# Substitutions in a nanobody designed against a Flavobacterium RelE/ParE family toxin

The target was a type II toxin-antitoxin system RelE/ParE family toxin from Flavobacterium.

Target sequence, possibly a single domain: MIYKIEWTFRAEISFFEEAQFILQKWNIYEVNKFESLVENELKRLSIHPMIGNFKVDNIYSLSISEQTTLFYKINKDLSLIELLLFWNNLRNPDDLIKLL

Starting nanobody, numbered sequentially along the chain: QVQLQESGGGSVQAGGSLRLSCVASGSTSSIFRTDWYRQAPGKQRELVAGIRRLDFTLYGDFVKGRFTISRDNAKNTVYLQMDSLKPEDTAVYYCAASKGLGLESEIGYWGHGTQVTVSS

In silico complex, binder last:
């Protein structure tokens, strides 16, 4: 069974902010690698929605890289994965609770 | 599934301006990103500018505010406004697109390119 991937507004903004961070710190080559890594992990997720770590209320986390964690929600009735946030692991974890 | 057609290239003198257009046709609703790349003879291809969903933009370092990428969704067109052109900007400019995340991981669609020539 393949789940559909839906992006929340916050997930889109946070994904772009991570790409901008990478571009500023490194280069476009590293941005392309990050975007490809995310795409590959979302393909895995669509086939195996339960590969992340359960948190609460059907919210899961999945480590994309050492610096980025994806938070997502599963709706089994709709075969749907809702992307919630691409989190920069260097940020203050107290801010994470406010964004979820 | 997606066809990209560039236009707007040509010859200008240094300090001039050009506006490139990239018109997309076919299955365009799932395009995740659209980029402009350029390649001069003997050089590697390099990112000029990119636009993502919600109109977030990225620019190559050499751009330094001289170029602006934008999009008109009603026309399925991405523009590159190039101002203050320098001879170093002479290259073939390519439009490139990739579909939304899920099943395809690479830039999958490329236009044929349009020549930009800037004379001193």
């Amino acid at each position: 069974m393949i789940y559909k991937i839906e992006w929340t507004f916050r997930a889109e903004i946070s994904f772009f902010e991570e790409a901008q961070f990478i571009l500023q710190k490194w280069n476009i080559y590293e941005v392309n690698k990050f975007e490809s890594l995310v795409e590959n992990e979302l393909k895995r997720l669509s086939i195996h929605p339960m590969i992340g770590n359960f948190k609460v209320d059907n919210i899961y986390s999945l480590s994309i890289s050492e610096q980025t964690t994806l938070f997502y929600k599963i709706n089994k009735d709709l075969s749907l994965i809702e992307l919630l946030l691409f989190w920069n692991n260097l940020r203050n974890p107290d801010d994470l609770i406010k964004l979820l | 599934q997606v066809q990209l057609q560039e236009s707007g290239g040509g010859s200008v003198q240094a300090g001039g301006s050009l506006r490139l257009s990239c018109v997309a046709s076919g299955s365009t609703s799932s395009i995740f990103r659209t980029d402009w790349y350029r390649q001069a003879p003997g050089k590697q291809r390099e990112l000029v500018a990119g636009i993502r969903r919600l109109d977030f933009t990225l620019y190559g370092d050499f751009v330094k505010g001289r170029f602006t990428i934008s999009r008109d969704n009603a026309k399925n067109t991405v523009y590159l406004q190039m101002d203050s052109l320098k001879p170093e900007d002479t290259a073939v400019y390519y439009c490139a697109a990739s579909k939304g995340l899920g099943l395809e991981s690479e830039i999958g669609y490329w236009g044929h390119g349009t020549q930009v020539t800037v004379s001193s």

All structures and changes in binding described here were predicted by computation, and none was verified experimentally.

## Design 1: p.Arg52Lys

The substitution p.Arg52Lys, in the nanobody's CDR2, was predicted to be deleterious relative to the starting sequence, which remained the reference (the best design so far). Lysine kept the positive charge but offered fewer hydrogen-bond donors than arginine. Neither nanobody could be placed reliably on the toxin, so no contact could be held responsible.

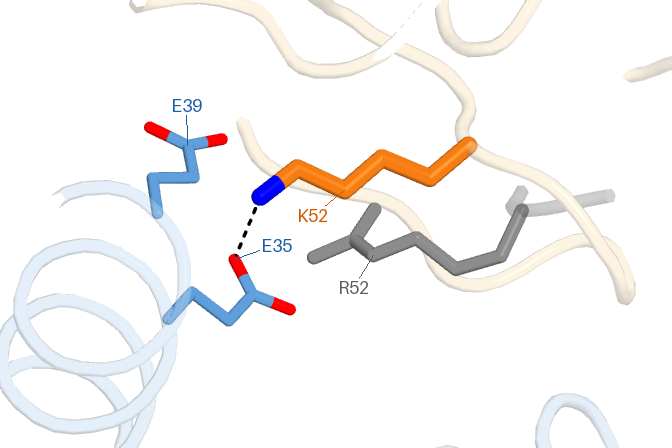
Close-up of p.Arg52Lys with target Glu35 and Glu39, showing the old side chain in gray, the new one in orange and target residues in blue. Dashes in these pictures mark polar contacts in a single prediction; some don't hold up in repeat predictions, and the text doesn't count them.

## Design 2: p.Phe32Gly, p.Arg53Tyr and p.Gly102Ser

With p.Phe32Gly in CDR1, p.Arg53Tyr in CDR2 and p.Gly102Ser in CDR3, computed binding went down. The set removed one aromatic ring, replaced a positive charge with another ring and added a small polar side chain. The binding mode stayed uncertain, and the individual effects could not be separated.

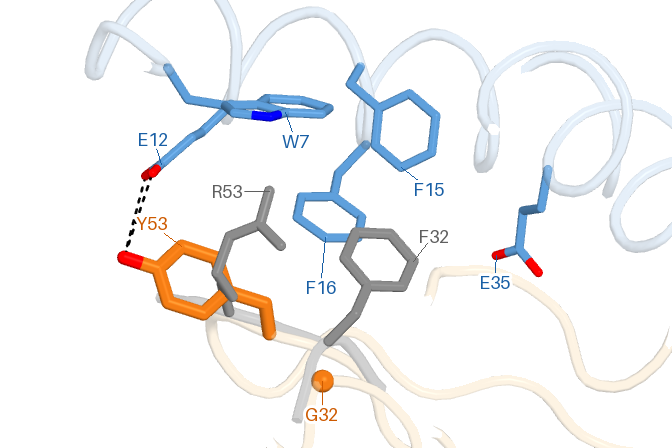
The p.Arg53Tyr and p.Phe32Gly sites with target Trp7, Glu12, Phe15, Phe16 and Glu35.

## Design 3: p.Gly100Lys

Predicted affinity was lower with p.Gly100Lys in CDR3. Glycine permits backbone conformations that other residues adopt poorly, so lysine may have restricted the loop, although there was no dependable model of the complex to support this.

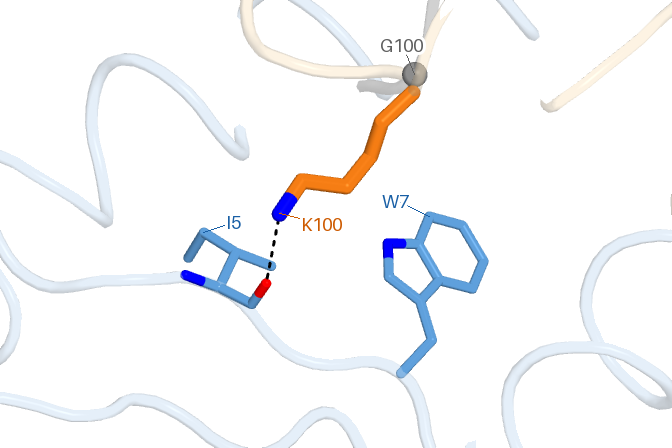
The p.Gly100Lys site with target Ile5 and Trp7.

## Design 4: p.Arg33Phe

In CDR1, p.Arg33Phe was predicted to diminish binding. A side chain capable of salt bridges and hydrogen bonds gave way to a nonpolar ring. Whether this broke a particular interaction was unclear, because the nanobody's position remained unresolved.

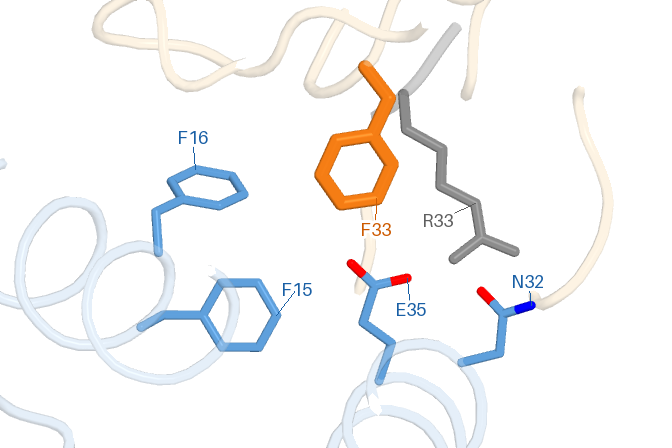
The p.Arg33Phe site with target Phe15, Phe16, Asn32 and Glu35.

## Design 5: p.Lys99Met

The predicted effect of p.Lys99Met in CDR3 was negative. Methionine preserved a long, flexible side chain while removing its charge. No trustworthy contacts were available to explain the decline.

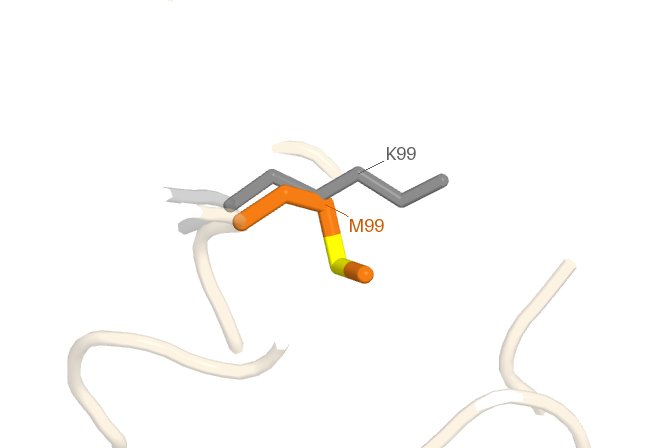
The p.Lys99Met site, with no target residue close enough to be drawn.

## Design 6: p.Thr57Ile

Computed binding went down with p.Thr57Ile in CDR2. Both residues are branched at the beta carbon, but isoleucine is larger and lacks a hydroxyl. With the interface still undefined, the cause could not be identified.

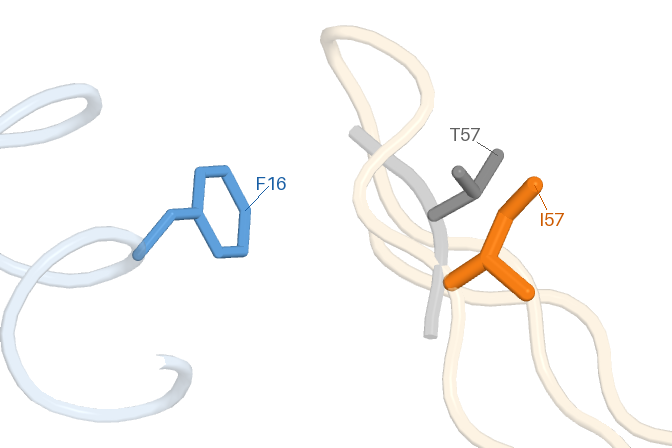
The p.Thr57Ile site with target Phe16.

## Design 7: p.Leu54Tyr

The CDR2 substitution p.Leu54Tyr gave a lower predicted affinity. Tyrosine is longer and more polar than leucine and might have fitted less well, but neither version docked convincingly enough to show this.

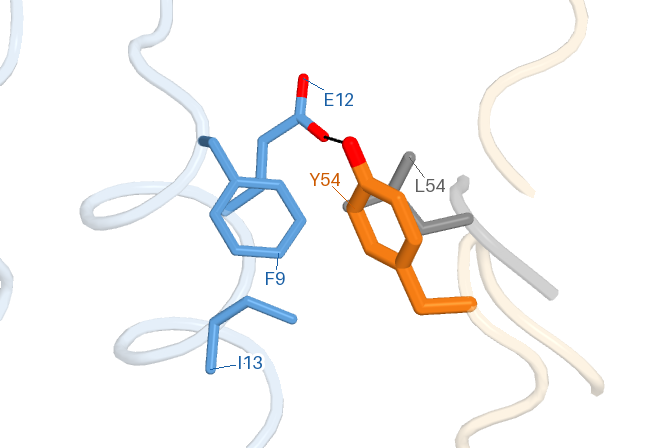
The p.Leu54Tyr site with target Phe9, Glu12 and Ile13.

## Design 8: p.Ser105Lys

In CDR3, p.Ser105Lys was predicted to be neutral, and it was not adopted. The added length and positive charge brought no evident benefit, and the arrangement of the complex remained doubtful.

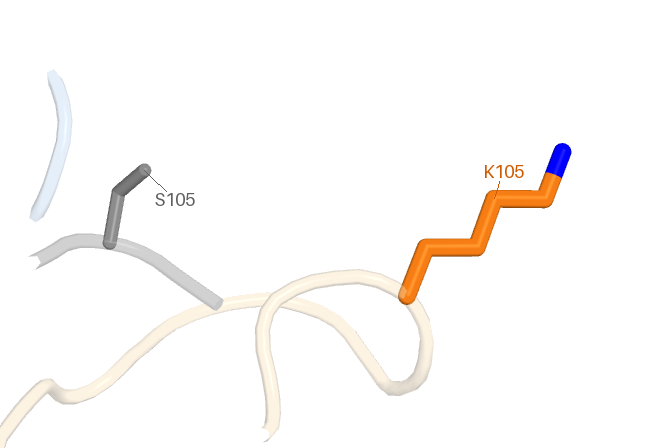
The p.Ser105Lys site, with the old binder overlaid on the new pose and no target residue near enough to be drawn.

## Design 9: p.Arg53Asp

Reversing a CDR2 charge with p.Arg53Asp was predicted to diminish binding. Both this design and design 2 had removed Arg53, which was consistent with a preference for arginine there, although neither yielded reliable contacts.

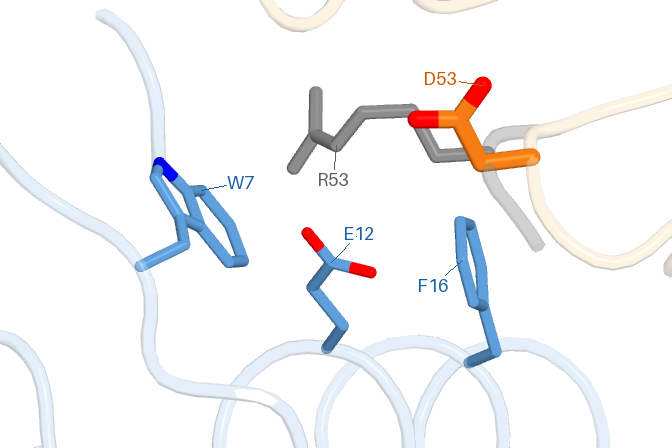
The p.Arg53Asp site with target Trp7, Glu12 and Phe16.

## Design 10: p.Leu54Phe, p.Leu58His and p.Gly100Pro

Together, p.Leu54Phe and p.Leu58His in CDR2 and p.Gly100Pro in CDR3 had a negative predicted effect. Two aliphatic side chains became rings, and a flexible backbone position became constrained. The docking was again ambiguous, and the loss could not be assigned to any one substitution.

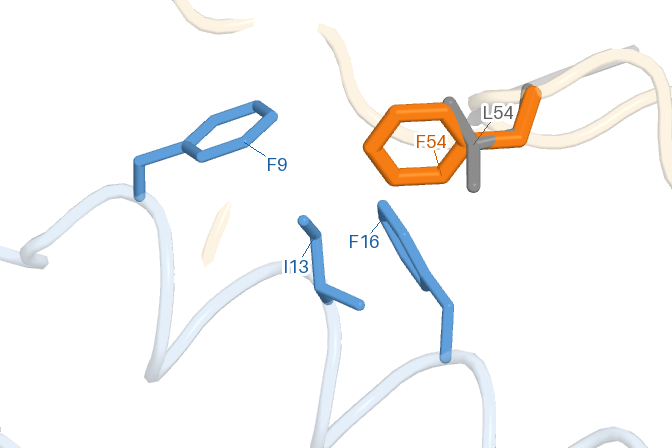
The p.Leu54Phe site with target Phe9, Ile13 and Phe16, with the old binder overlaid on the new pose.

## Design 11: p.Ser105Tyr

Predicted affinity was essentially unchanged by p.Ser105Tyr in CDR3, and the starting sequence remained the reference. No well-defined complex emerged. The tolerance of both lysine and tyrosine suggested that this side chain mattered little in the starting nanobody.

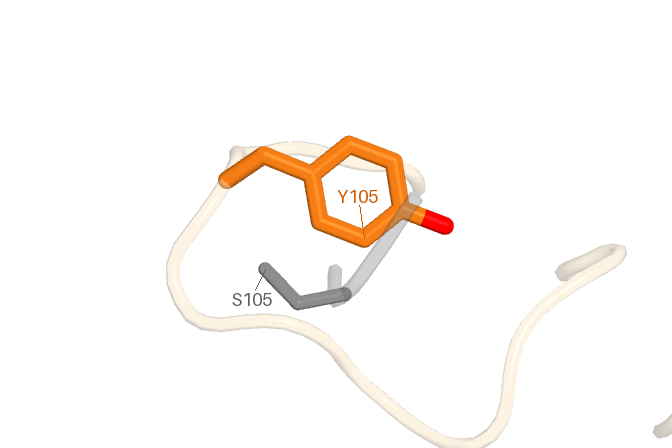
The p.Ser105Tyr site, with the old binder overlaid on the new pose and no target residue near enough to be drawn.

## Design 12: p.Phe32Tyr

The CDR1 substitution p.Phe32Tyr was predicted to boost binding, and this design became the reference. The nanobody, previously of uncertain position, now adopted a well-defined binding mode. Its Tyr32 lay against target Phe16 and formed a hydrogen bond with target Glu35, both helical residues.

Tyrosine differs from phenylalanine only by a hydroxyl. It probably suited this site because the ring could cover an aromatic surface while the hydroxyl engaged a neighboring carboxylate, helping to fix the nanobody's orientation.

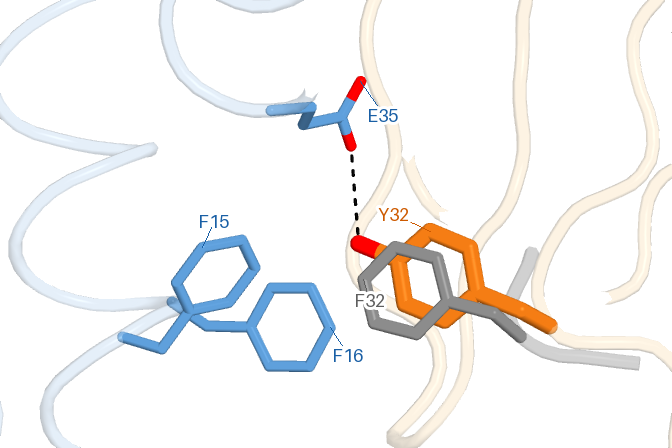
The p.Phe32Tyr site with target Phe15, Phe16 and Glu35.

## Design 13: p.Ser30Asn

Computed binding went up with p.Ser30Asn in CDR1, which was carried forward alongside Tyr32. Neither serine nor asparagine made a persistent contact with the toxin, and elsewhere nanobody Leu103 lost its packing against target Ser36. The contacts therefore did not explain the gain, which may have arisen indirectly through the conformation of CDR1.

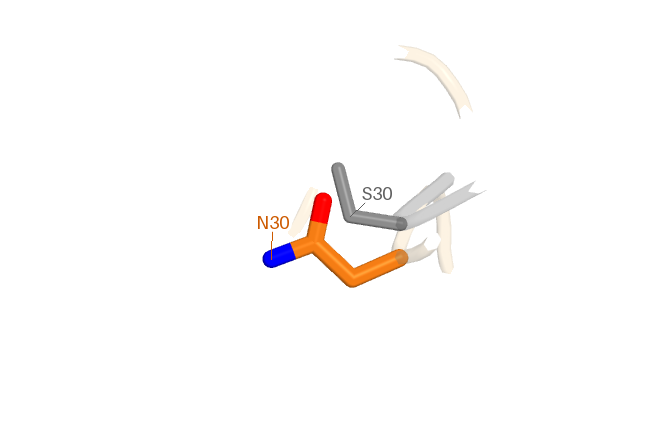
The p.Ser30Asn site, with no target residue close enough to be drawn.

## Design 14: p.Thr57Asn

In CDR2, p.Thr57Asn was predicted to be strongly deleterious and was discarded. Thr57 had only grazed target Leu23, yet with asparagine the nanobody could no longer be positioned with confidence. So marginal a contact was unlikely to account for so large a loss. An effect on the local backbone was possible, but polarity or branching alone offered no explanation, since nonpolar, branched isoleucine had also been unfavorable.

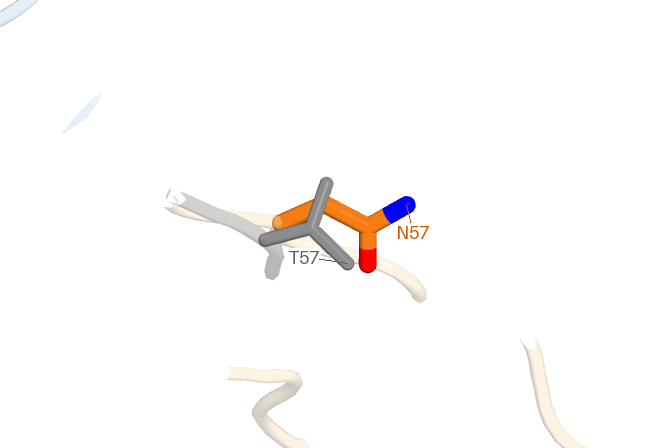
The p.Thr57Asn site, with no target residue close enough to be drawn.

## Design 15: p.Gly102Ser

The predicted effect of p.Gly102Ser alone, in CDR3, was positive, and it joined Asn30 and Tyr32 in the reference. Gly102 had reached target Glu39 through a backbone hydrogen bond. Ser102 also hydrogen-bonded to Glu39 and additionally rested against target Ser36, while nanobody Leu54 lost contact with target Ile13.

A small hydroxyl-bearing side chain plausibly suited this polar stretch of helix, adding contact without crowding it. The same substitution had been part of design 2, where the accompanying changes or the different background may have masked its benefit.

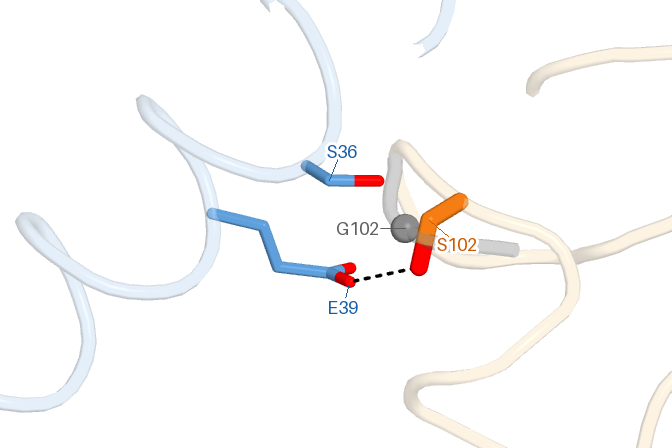
The p.Gly102Ser site with target Ser36 and Glu39.

## Design 16: p.Leu54Arg

Predicted affinity was lower with p.Leu54Arg in CDR2, and leucine was retained. Leu54 had lain against target Glu12 and Phe16. Arg54 formed a salt bridge with Glu12 and touched target Phe9, but gave up Phe16, and the nanobody shifted on the toxin.

In the new position, nanobody Leu58 met target Gln20 and nanobody Leu101 met target Trp7. However, the hydrogen bonds from nanobody Tyr32 to target Glu35 and from nanobody Arg33 to target Asn32 were lost, as was the packing of nanobody Arg52 against Glu35. The new salt bridge apparently did not compensate for disturbing this network. Together with the tyrosine result, this suggested that position 54 favored a compact nonpolar side chain.

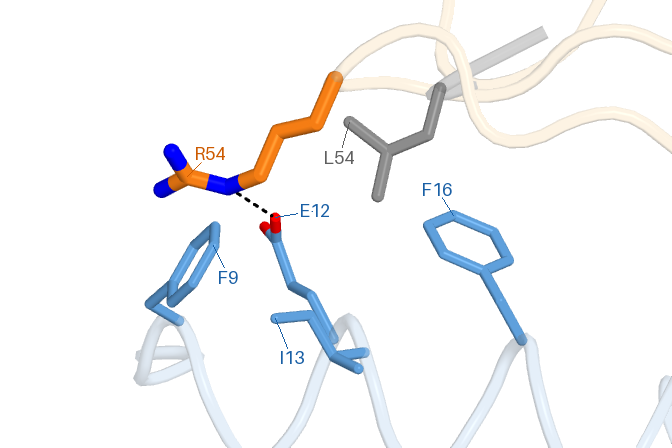
The p.Leu54Arg site with target Phe9, Glu12, Ile13 and Phe16.

## Design 17: p.Ser29Asp

The CDR1 substitution p.Ser29Asp left computed binding about the same and was not kept. Neither residue engaged the toxin consistently, so the added negative charge probably had no partner to attract or repel.

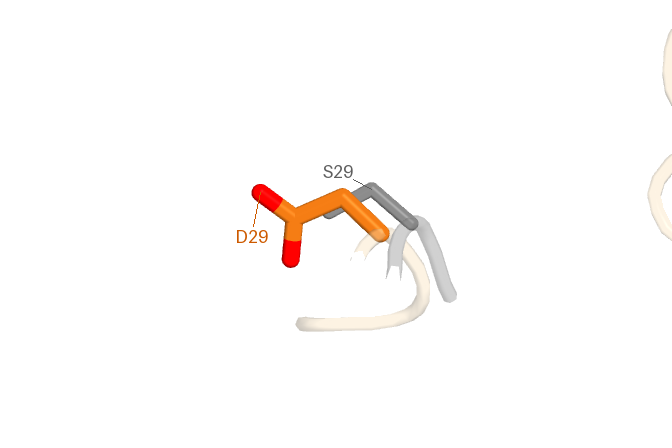
The p.Ser29Asp site, with no target residue close enough to be drawn.

## Design 18: p.Thr57Lys

In CDR2, p.Thr57Lys was predicted to be neutral, leaving the reference unchanged. Like threonine, lysine made only a glancing contact with target Leu23. The position thus tolerated a long, charged side chain, although the contacts did not reveal why asparagine and isoleucine had fared worse.

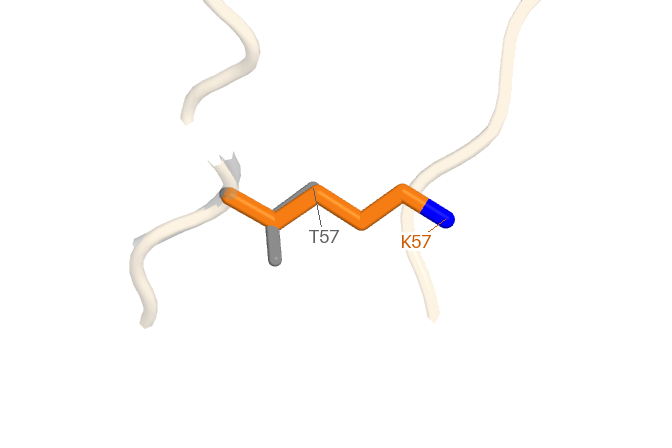
The p.Thr57Lys site, with no target residue close enough to be drawn.

## Design 19: p.Thr57Lys, p.Lys99Ser and p.Ile107Gly

The combination of p.Thr57Lys in CDR2 with p.Lys99Ser and p.Ile107Gly in CDR3 was predicted to be beneficial, and all three were retained. Lys57 again merely brushed target Leu23, and positions 99 and 107 had no lasting contact with the toxin before or after.

Because p.Thr57Lys alone had been neutral, the gain probably involved one or both CDR3 substitutions, whose effects were not separated. Smaller side chains may have let the loop settle more favorably. Charge removal alone seemed an insufficient explanation, as p.Lys99Met had been unfavorable in the starting nanobody.

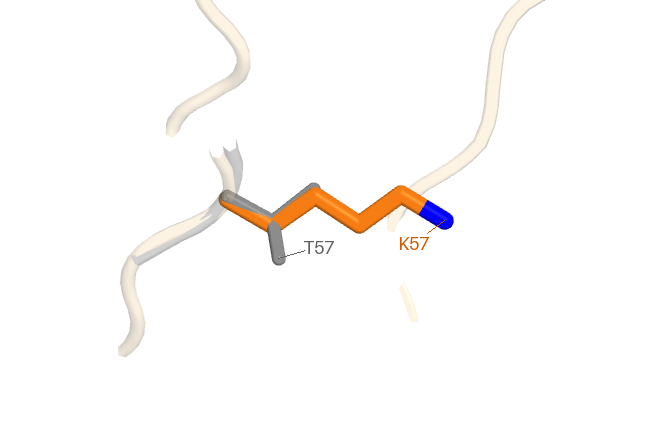
The p.Thr57Lys site in the combined design, with no target residue close enough to be drawn.

## Final design and preferences of the target

Design 19 was the best overall, with a confidently modelled interface and a much higher predicted affinity than the starting nanobody. It carried p.Ser30Asn, p.Phe32Tyr, p.Thr57Lys, p.Lys99Ser, p.Gly102Ser and p.Ile107Gly.

Final sequence: QVQLQESGGGSVQAGGSLRLSCVASGSTSNIYRTDWYRQAPGKQRELVAGIRRLDFKLYGDFVKGRFTISRDNAKNTVYLQMDSLKPEDTAVYYCAASSGLSLESEGGYWGHGTQVTVSS

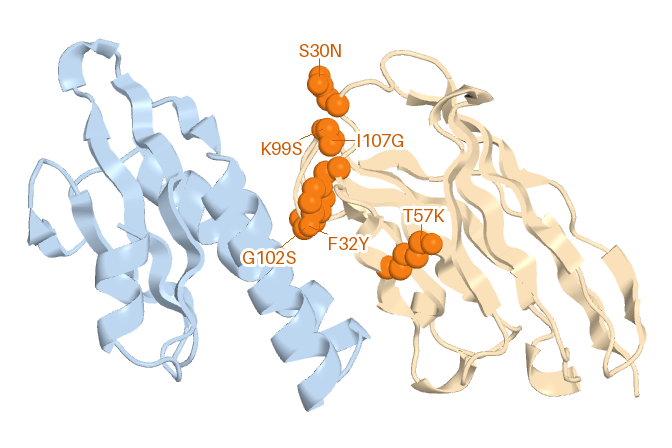
The whole final complex, with the target in pale blue, the binder in pale orange and side chains that differ from the start as orange spheres.

The modelled site was largely helical and centered on target Phe16 and Glu35. Nanobody Tyr32, Arg52, Arg53, Leu54 and Phe56 surrounded Phe16, with Phe56 extending to target Ala19 and Gln20. Glu35 accepted a hydrogen bond from Tyr32 and formed salt bridges with nanobody Arg33 and Arg52. Arg33 also hydrogen-bonded to target Asn32, and Arg53 paired with target Glu12.

On one flank, nanobody Leu58 covered target Leu23, Ile28 and Val31, while framework Leu47 contacted target Ile28 and Tyr29 and made a backbone hydrogen bond to the latter. On the other, nanobody Leu101 lay against target Phe15, Glu35, Val38 and Glu39. Its backbone hydrogen-bonded to Glu39, as did nanobody Ser102, which also touched target Ser36.

Overall, the predictions favored a binder with a hydrogen-bonding aromatic residue at position 32, arginines at 33, 52 and 53 facing the target's glutamates, leucine at 54 and a small polar residue at 102. The model also relied on nonpolar side chains at 47, 56, 58 and 101, although these were not tested individually. Asn30 and the Lys57, Ser99 and Gly107 combination were favored without making new contacts. The predictions argued against replacing the three arginines, even with lysine at 52, and against tyrosine or arginine at 54, lysine at 100, methionine at 99, and isoleucine or especially asparagine at 57. They also disfavored gaining a peripheral salt bridge at the expense of the contacts around target Phe16 and Glu35.